# Redesigning a minibinder for a DUF2218 protein

The target is a DUF2218 domain-containing protein from Rhodobacterales.

Target sequence: MESRAVFRTEKASQYIASLCQHFGRKVPAKTDGATGRIEFPFGQCSLKADAGALELTVAADDRADLEKAAEVVGSHLERFAFRENPEITWHTAEAPTATR

Starting binder: ENPILRRIRRLFRRFRPEIRRAIRRYRRNRRRRYRRFASPADALEELFREEGLSEEDIDEIILALEPFKMAAENEEDFELDDEEREYVEVLQ

Predicted structure:
């Protein structure tokens, strides 16, 4: 399962570096400047700086872990980007929980 | 006021006595005892441990510090109170 968010910013590479450095204290994380990857126990996150935007993709085996990865990454990005007042919206292949 | 900044400021108010003591001790001993740490953040972590803070609380405080350090490196103005300016100054 995957979920994706896009955050428009001119500081995408800086946020990638900060996120990978922060999470890399506890989990495997790597960056080459324009891209990054973080390996959580419950999923993975890929980051990409592209055309004035920061693209985020989280992946996990089930919905609960996917939502956890999205919340963890999103909340940390919001703290690093507090000056830009970010609103991180995640989009998945299907709607979140719906009443059947 | 920025909602994220408000949350960060609540964290700083919760630990204000510990943070203030850590900053004072860091400044008093910076040139002699804390020069050997890789960064000011590492020194502050040790000071927070001496204050008795849990590793979870220390992680939260350090996470709140990193945005201020990043803002200082970009030299972009926004309104900081006097304590927040002390944070930025310590991290430099």
């Amino acid at each position: 399962m995957e979920s994706r968010a896009v955050f428009r910013t001119e500081k995408a590479s800086q946020y990638i570096a900060s996120l990978c450095q922060h999470f890399g204290r506890k989990v495997p994380a790597k960056t080459d400047g324009a891209t990054g990857r973080i390996e959580f126990p419950f999923g993975q996150c890929s980051l990409k700086a592209d055309a004035g935007a920061l693209e985020l993709t989280v992946a996990a085996d089930d919905r609960a872990d996917l939502e956890k990865a999205a919340e963890v990454v999103g909340s940390h990005l919001e703290r690093f980007a507090f000056r830009e007042n970010p609103e991180i919206t995640w989009h998945t292949a299907e709607a979140p929980t719906a009443t059947r | 006021e920025n909602p994220i900044l408000r949350r960060i400021r609540r964290l700083f108010r919760r630990f204000r006595p510990e943070i203030r003591r850590a900053i004072r001790r860091y400044r008093r001993n910076r040139r002699r005892r804390y020069r050997r740490f890789a960064s000011p953040a590492d020194a502050l972590e040790e000071l927070f441990r001496e204050e008795g803070l849990s590793e979870e609380d220390i992680d939260e405080i350090i996470l709140a510090l990193e945005p201020f350090k990043m803002a200082a490196e970009n030299e972009e103005d926004f309104e900081l109170d006097d304590e927040e300016r002390e944070y930025v100054e310590v991290l430099q």

All structures here are predicted, and every verdict on binding is computed from them rather than measured.

## M70F

Q: What happens when Met70, in the binder's third helix, becomes phenylalanine?

A: Predicted binding is stronger. The starting design has no reliable placement on the target, whereas this one docks with Phe70 against the target's Lys11, Gln14, Tyr15 and Phe80. A rigid ring probably suits this partly aromatic surface better than a flexible methionine. This design becomes the reference, the one to beat and the base for further changes.

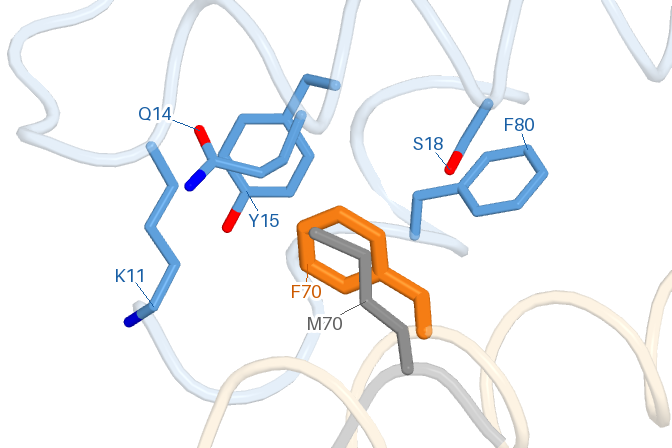
M70F near the target's Lys11, Gln14, Tyr15, Ser18 and Phe80, with the old side chain gray, the new one orange and target residues blue. These views use one predicted model apiece and draw its polar contacts as dashes; a bond that most other predictions lack is treated as absent in the text.

## E66F

Q: How does phenylalanine fare in place of Glu66, one turn back along that helix?

A: The modelled interface deteriorates sharply. In the reference, Glu66 hydrogen-bonds to the target's His22, forms a salt bridge with Arg25, and rests against His22 and Phe80. With Phe66, the binder no longer docks convincingly. A ring can pack, but it cannot replace the carboxylate's polar interactions, which likely accounts for the loss.

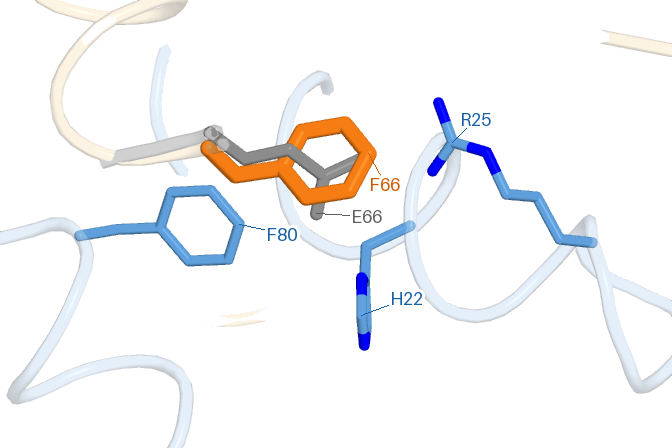
E66F beside the target's His22, Arg25 and Phe80.

## D42Q

Q: What does glutamine do at Asp42, in the binder's second helix?

A: Predicted binding is weaker. Asp42 lies against the target's Arg25 and makes a salt bridge with it, while the Gln42 design has no dependable binding position. Glutamine is still polar but is longer and neutral, so the negative charge is probably what is missed.

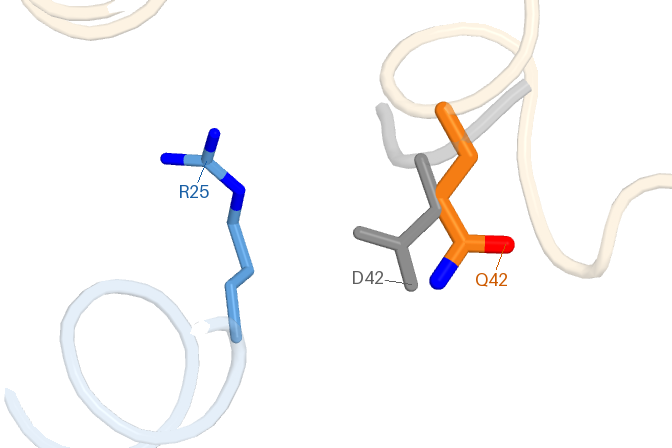
D42Q next to the target's Arg25.

## E45R

Q: What if Glu45, also in the second helix, becomes arginine?

A: The design is predicted to bind much more weakly. Glu45 forms salt bridges with the target's Arg25 and Lys26. Arginine would bring a positive charge to this already positive patch, plausibly turning attraction into repulsion, and the model cannot place the binder with any certainty.

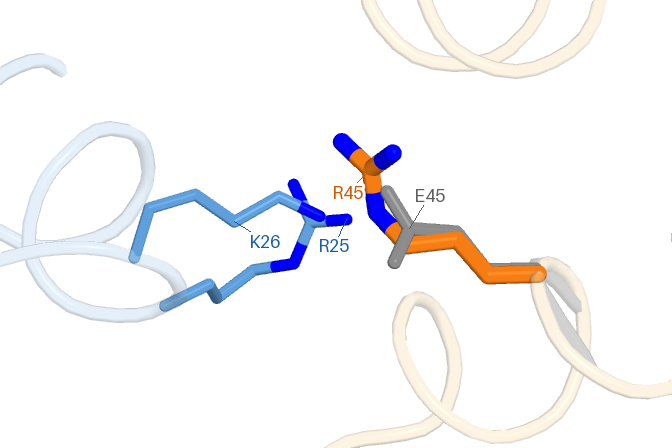
E45R laid onto the earlier design's pose, with the target's Arg25 and Lys26.

## E45L

Q: And with leucine at Glu45?

A: The modelled interface deteriorates, though less than with arginine. Leucine cannot pair with the target's Arg25 or Lys26, and the docking is again uncertain. Together, these designs suggest that removing the acid is costly and reversing its charge costs more.

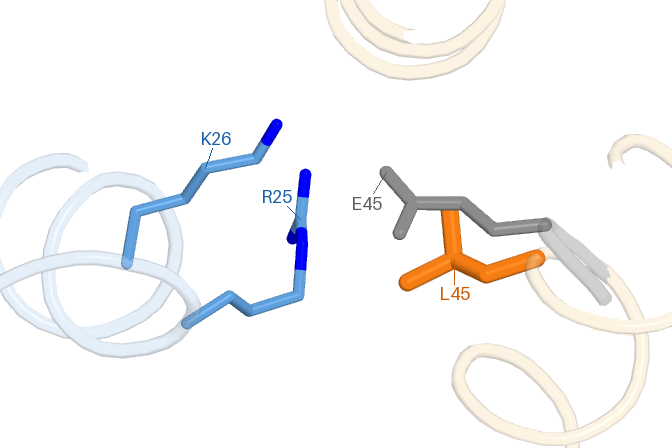
E45L facing the target's Arg25 and Lys26.

## E75M

Q: How does the binder respond to methionine at Glu75, in the loop after the third helix?

A: Predicted binding is far weaker. Glu75 makes salt bridges with the target's Lys11 and Arg83 and also leans on Arg83. The Met75 design has no trustworthy placement. Methionine offers a similar reach without the charge, so this second basic patch appears to need an acidic partner too.

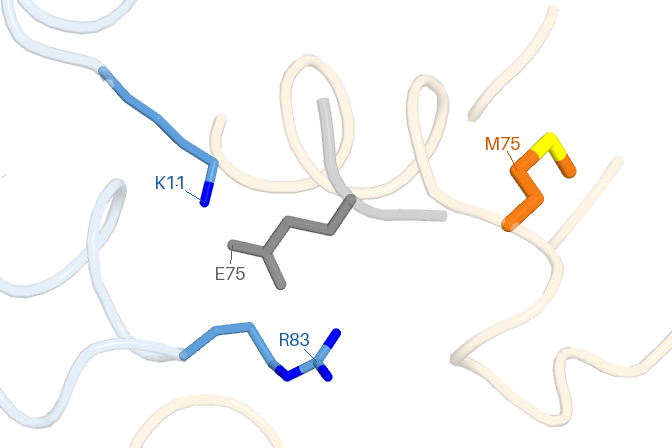
E75M overlaid on the earlier design's pose, near the target's Lys11 and Arg83.

## S39I

Q: What comes of putting isoleucine at Ser39, in the loop before the second helix?

A: The modelled interface deteriorates badly, and no clear docking remains. Ser39 only grazes the target's Arg25, so its contacts do not explain the drop. Serines often cap the start of a helix, and this one might be steadying the stretch that carries the binder's Asp42 and Glu45.

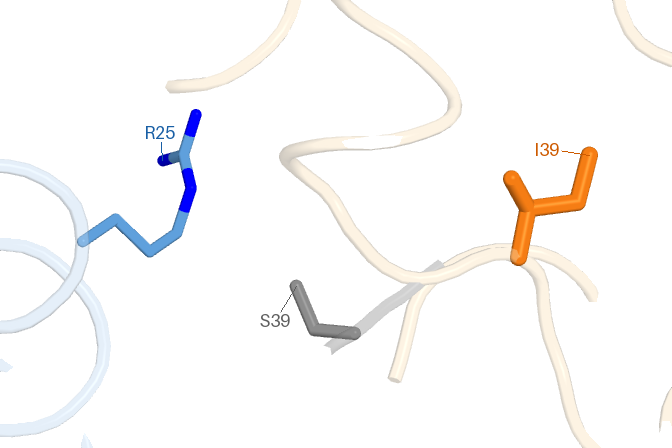
S39I laid onto the earlier design's pose, beside the target's Arg25.

## E66A

Q: What happens when the binder's Glu66 is trimmed to alanine?

A: Predicted binding weakens. Alanine is too short and nonpolar to keep the hydrogen bond to the target's His22 or the salt bridge with Arg25, and the binder's position becomes doubtful. Since small and large replacements both lose ground, crowding alone seems unlikely to explain the earlier phenylalanine result.

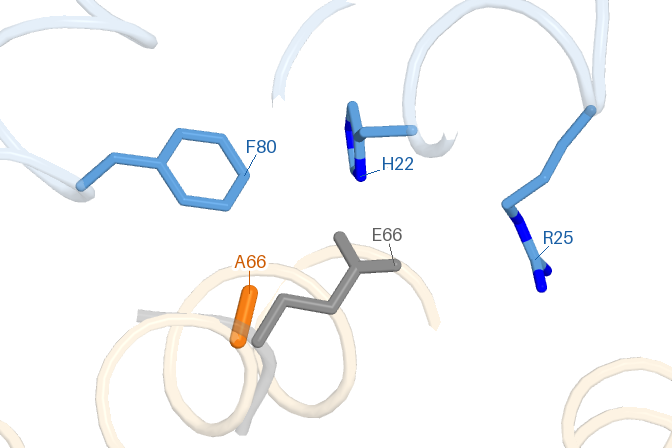
E66A with the target's His22, Arg25 and Phe80.

## A41R

Q: What does arginine bring in place of Ala41, in the second helix?

A: It weakens predicted binding. Ala41 sits against the target's Arg25. Arg41 keeps that contact and adds a hydrogen bond to the backbone of the target's Gln21, but it puts a positive charge close to Arg25. The binder's Glu66 also loses its salt bridge with that residue. These costs apparently outweigh the new bond.

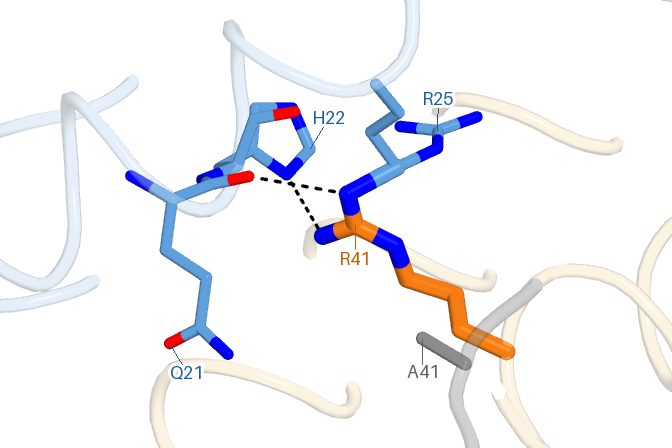
A41R near the target's Gln21, His22 and Arg25.

## I4K

Q: How does lysine do at Ile4, in the binder's first helix?

A: The modelled interface deteriorates severely. Ile4 nestles against the target's Glu78, Arg79 and Phe82, while the Lys4 design finds no convincing fit. Lysine could in principle pair with Glu78, but losing a branched hydrophobic group by Phe82 and adding positive charge near Arg79 probably matter more.

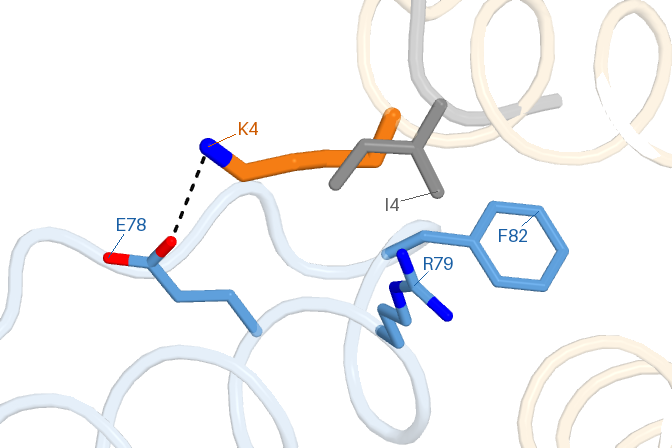
I4K beside the target's Glu78, Arg79 and Phe82.

## F70L

Q: What if the binder's Phe70 becomes leucine?

A: Predicted binding is much weaker. The ring's contacts with the target's Lys11, Gln14, Tyr15 and Phe80 give way to an uncertain docking. Neither leucine nor the original methionine settles the binder, suggesting that this site needs a broad aromatic face as well as hydrophobicity. M70F remains the only change in the reference.

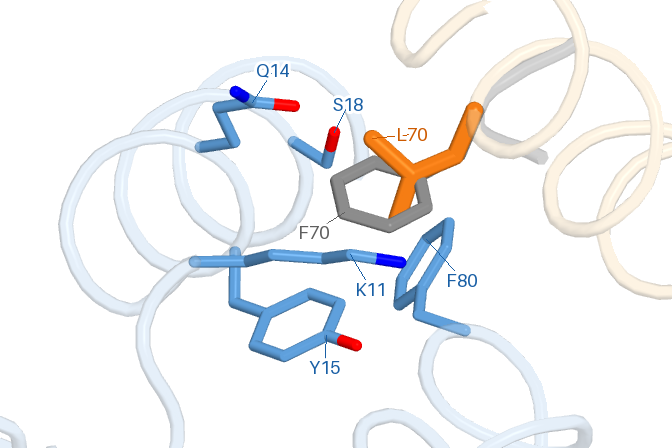
F70L among the target's Lys11, Gln14, Tyr15, Ser18 and Phe80.

## A64S

Q: What is the effect of serine at Ala64, in the third helix?

A: The modelled interface improves. Both the old and new side chains merely brush the target's Arg79, so the contacts give no clear reason. A small hydroxyl group may be a more agreeable neighbour for arginine than a methyl group. A64S joins M70F in the reference.

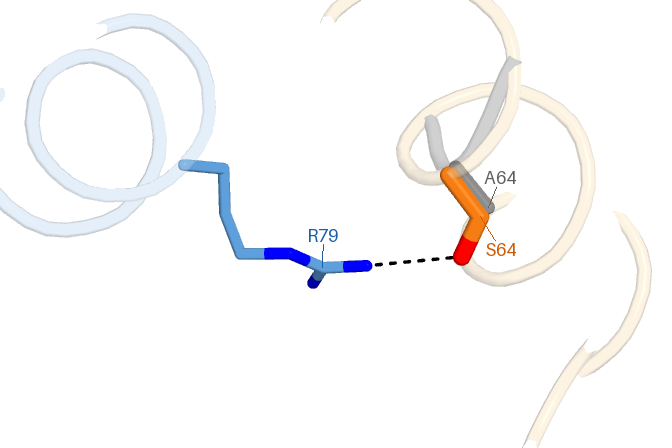
A64S next to the target's Arg79.

## F78I

Q: How does isoleucine compare with Phe78, in the loop beyond the third helix?

A: Predicted binding is weaker with isoleucine. Phe78 lies against the target's Phe82 and Arg83, but Ile78 reaches only Phe82. Elsewhere on the binder, Ala71 loses contact with Phe82, and Asp77 loses its salt bridge with Arg83. The ring seems to help hold this whole region against the target.

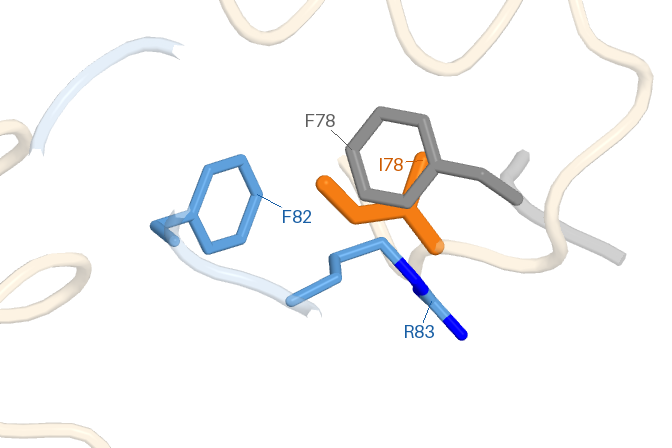
F78I by the target's Phe82 and Arg83.

## A71S

Q: What happens when Ala71, late in the third helix, becomes serine?

A: The modelled interface deteriorates greatly. Ala71 presses its methyl group against the target's Phe82, and with serine the binder has no reliable position. A hydroxyl is probably unwelcome against this nonpolar ring. The same swap helps at position 64, where the target neighbour is an arginine.

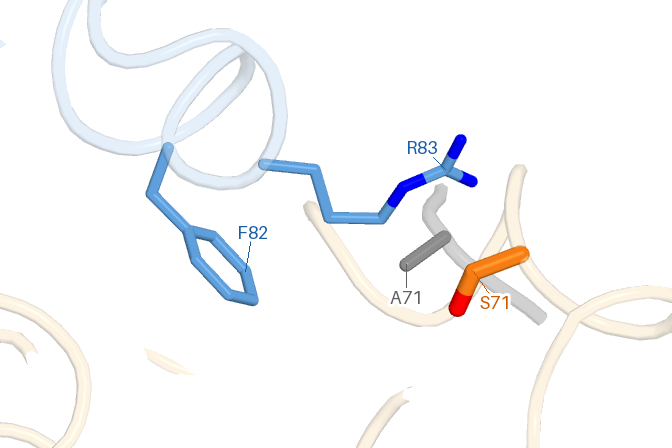
A71S near the target's Phe82 and Arg83.

## E66A with Ser64 present

Q: How does alanine at the binder's Glu66 fare now that the reference includes A64S?

A: Predicted binding is far weaker. Glu66 still hydrogen-bonds to the target's His22, pairs with Arg25 and touches Phe80 in the reference, and removing it again leaves the docking uncertain. Ser64 does not appear to compensate for the missing glutamate.

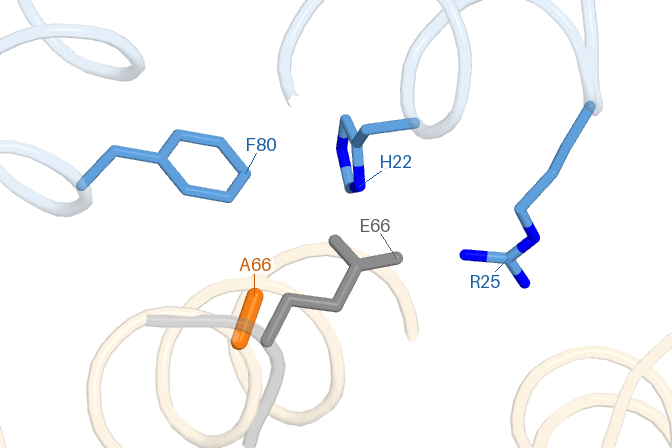
E66A beside the target's His22, Arg25 and Phe80.

## I62G

Q: What does glycine do in place of Ile62, in the third helix?

A: The modelled interface deteriorates. Ile62 only skims the target's His22 and Arg25, and Gly62 keeps no consistent contact. Other binder residues shift: Ile4 meets the target's Pro86, Ile8 meets Phe82 and Asp59 hydrogen-bonds to His22, while Asn74 leaves Gln14. Added contacts are thus no guarantee of a gain, perhaps because glycine loosens the helix.

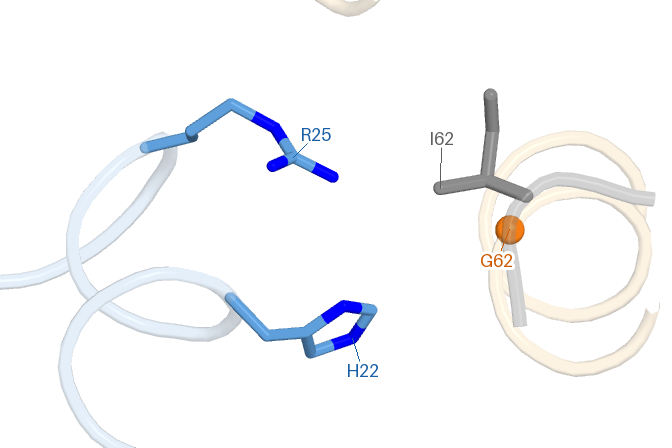
I62G with the target's His22 and Arg25.

## P67V

Q: What follows when Pro67, in the middle of the third helix, becomes valine?

A: Predicted binding is much stronger. Valine touches the same target residues as proline: Arg79, Phe80 and Phe82. The binder's Leu63 gains contact with Phe80, while its Leu5 and Phe68 leave Phe82 and its Phe70 leaves Lys11.

Proline lacks the backbone NH that a helix uses for hydrogen bonding. Valine restores it while staying compact and nonpolar, so a more regular, better seated helix is a plausible explanation. P67V joins the reference.

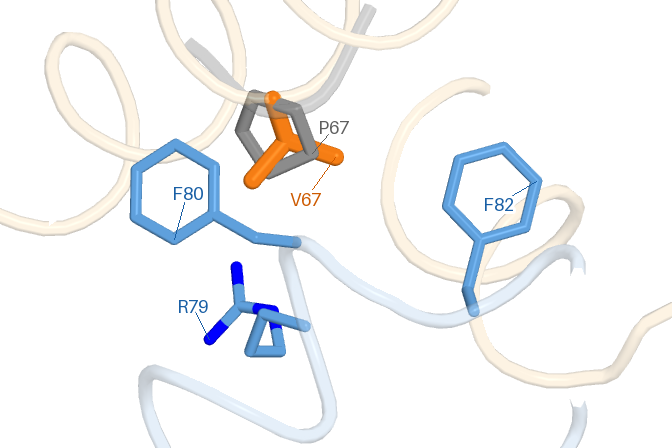
P67V against the target's Arg79, Phe80 and Phe82.

## L63K

Q: How does lysine fare at Leu63, a turn earlier in that helix?

A: The modelled interface deteriorates steeply. Leu63 fits among the target's His22, His76, Arg79 and Phe80, whereas Lys63 keeps only the histidines. The binder's Phe70 picks up the target's Ser18, and its Asn74 loses Lys11. Lysine probably fills this partly hydrophobic site poorly and brings an unwelcome charge near Arg79.

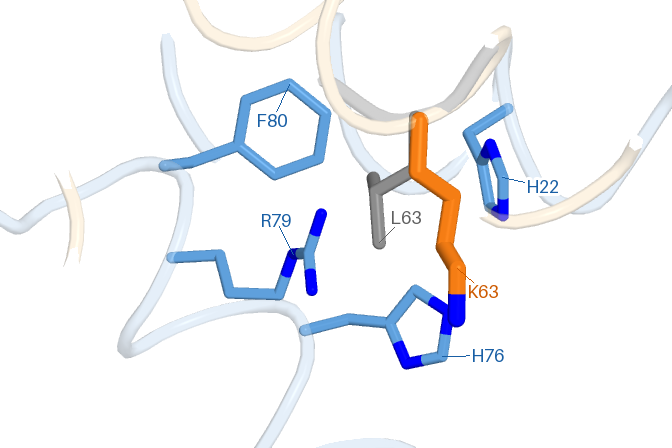
L63K among the target's His22, His76, Arg79 and Phe80.

## The resulting design

The best design overall is A64S/P67V/M70F. Its interface is modelled with confidence, and its predicted binding is far stronger than that of the starting binder. In this model, Ser64 forms a hydrogen bond with the target's Arg79.

Final binder: ENPILRRIRRLFRRFRPEIRRAIRRYRRNRRRRYRRFASPADALEELFREEGLSEEDIDEIILSLEVFKFAAENEEDFELDDEEREYVEVLQ

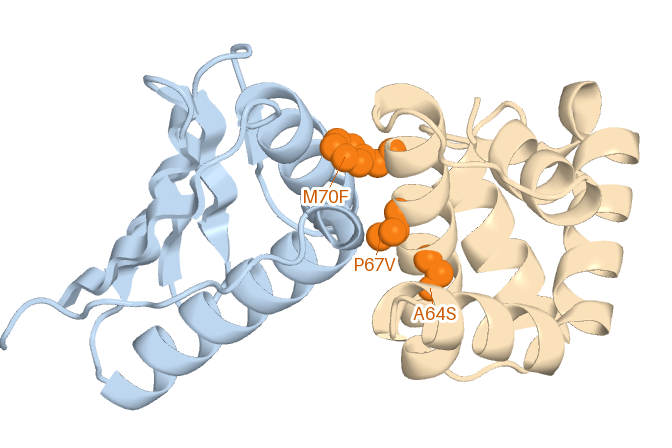
The whole final complex, with the target pale blue, the binder pale orange and the side chains that differ from the start as orange spheres.

## What this target wants

The predictions favor a nonpolar centre carried mainly by the binder's third helix. Around the target's Phe80 and Phe82, that means leucine at binder position 63, valine at 67 and a small alanine at 71, supported by Ile4. Aromatic rings are preferred at position 70, against the target's Tyr15 and Phe80, and at position 78, against Phe82 and Arg83.

Around that centre, the models favor acids facing the target's positive charges. The binder's Asp42, Glu45 and Glu66 gather around Arg25, with Glu45 also reaching Lys26 and Glu66 bonding to His22. Glu75 pairs with the target's Lys11. Serine is preferred at binder position 64, beside Arg79, and at 39, where its role may be structural.

The predictions argue against neutralizing those acids, adding positive charge near the target's Arg25, Lys26 or Arg79, and putting polar groups into the nonpolar contacts. They also disfavor aliphatic replacements for the binder's Phe70 and Phe78, and helix breakers such as glycine at 62 or proline at 67.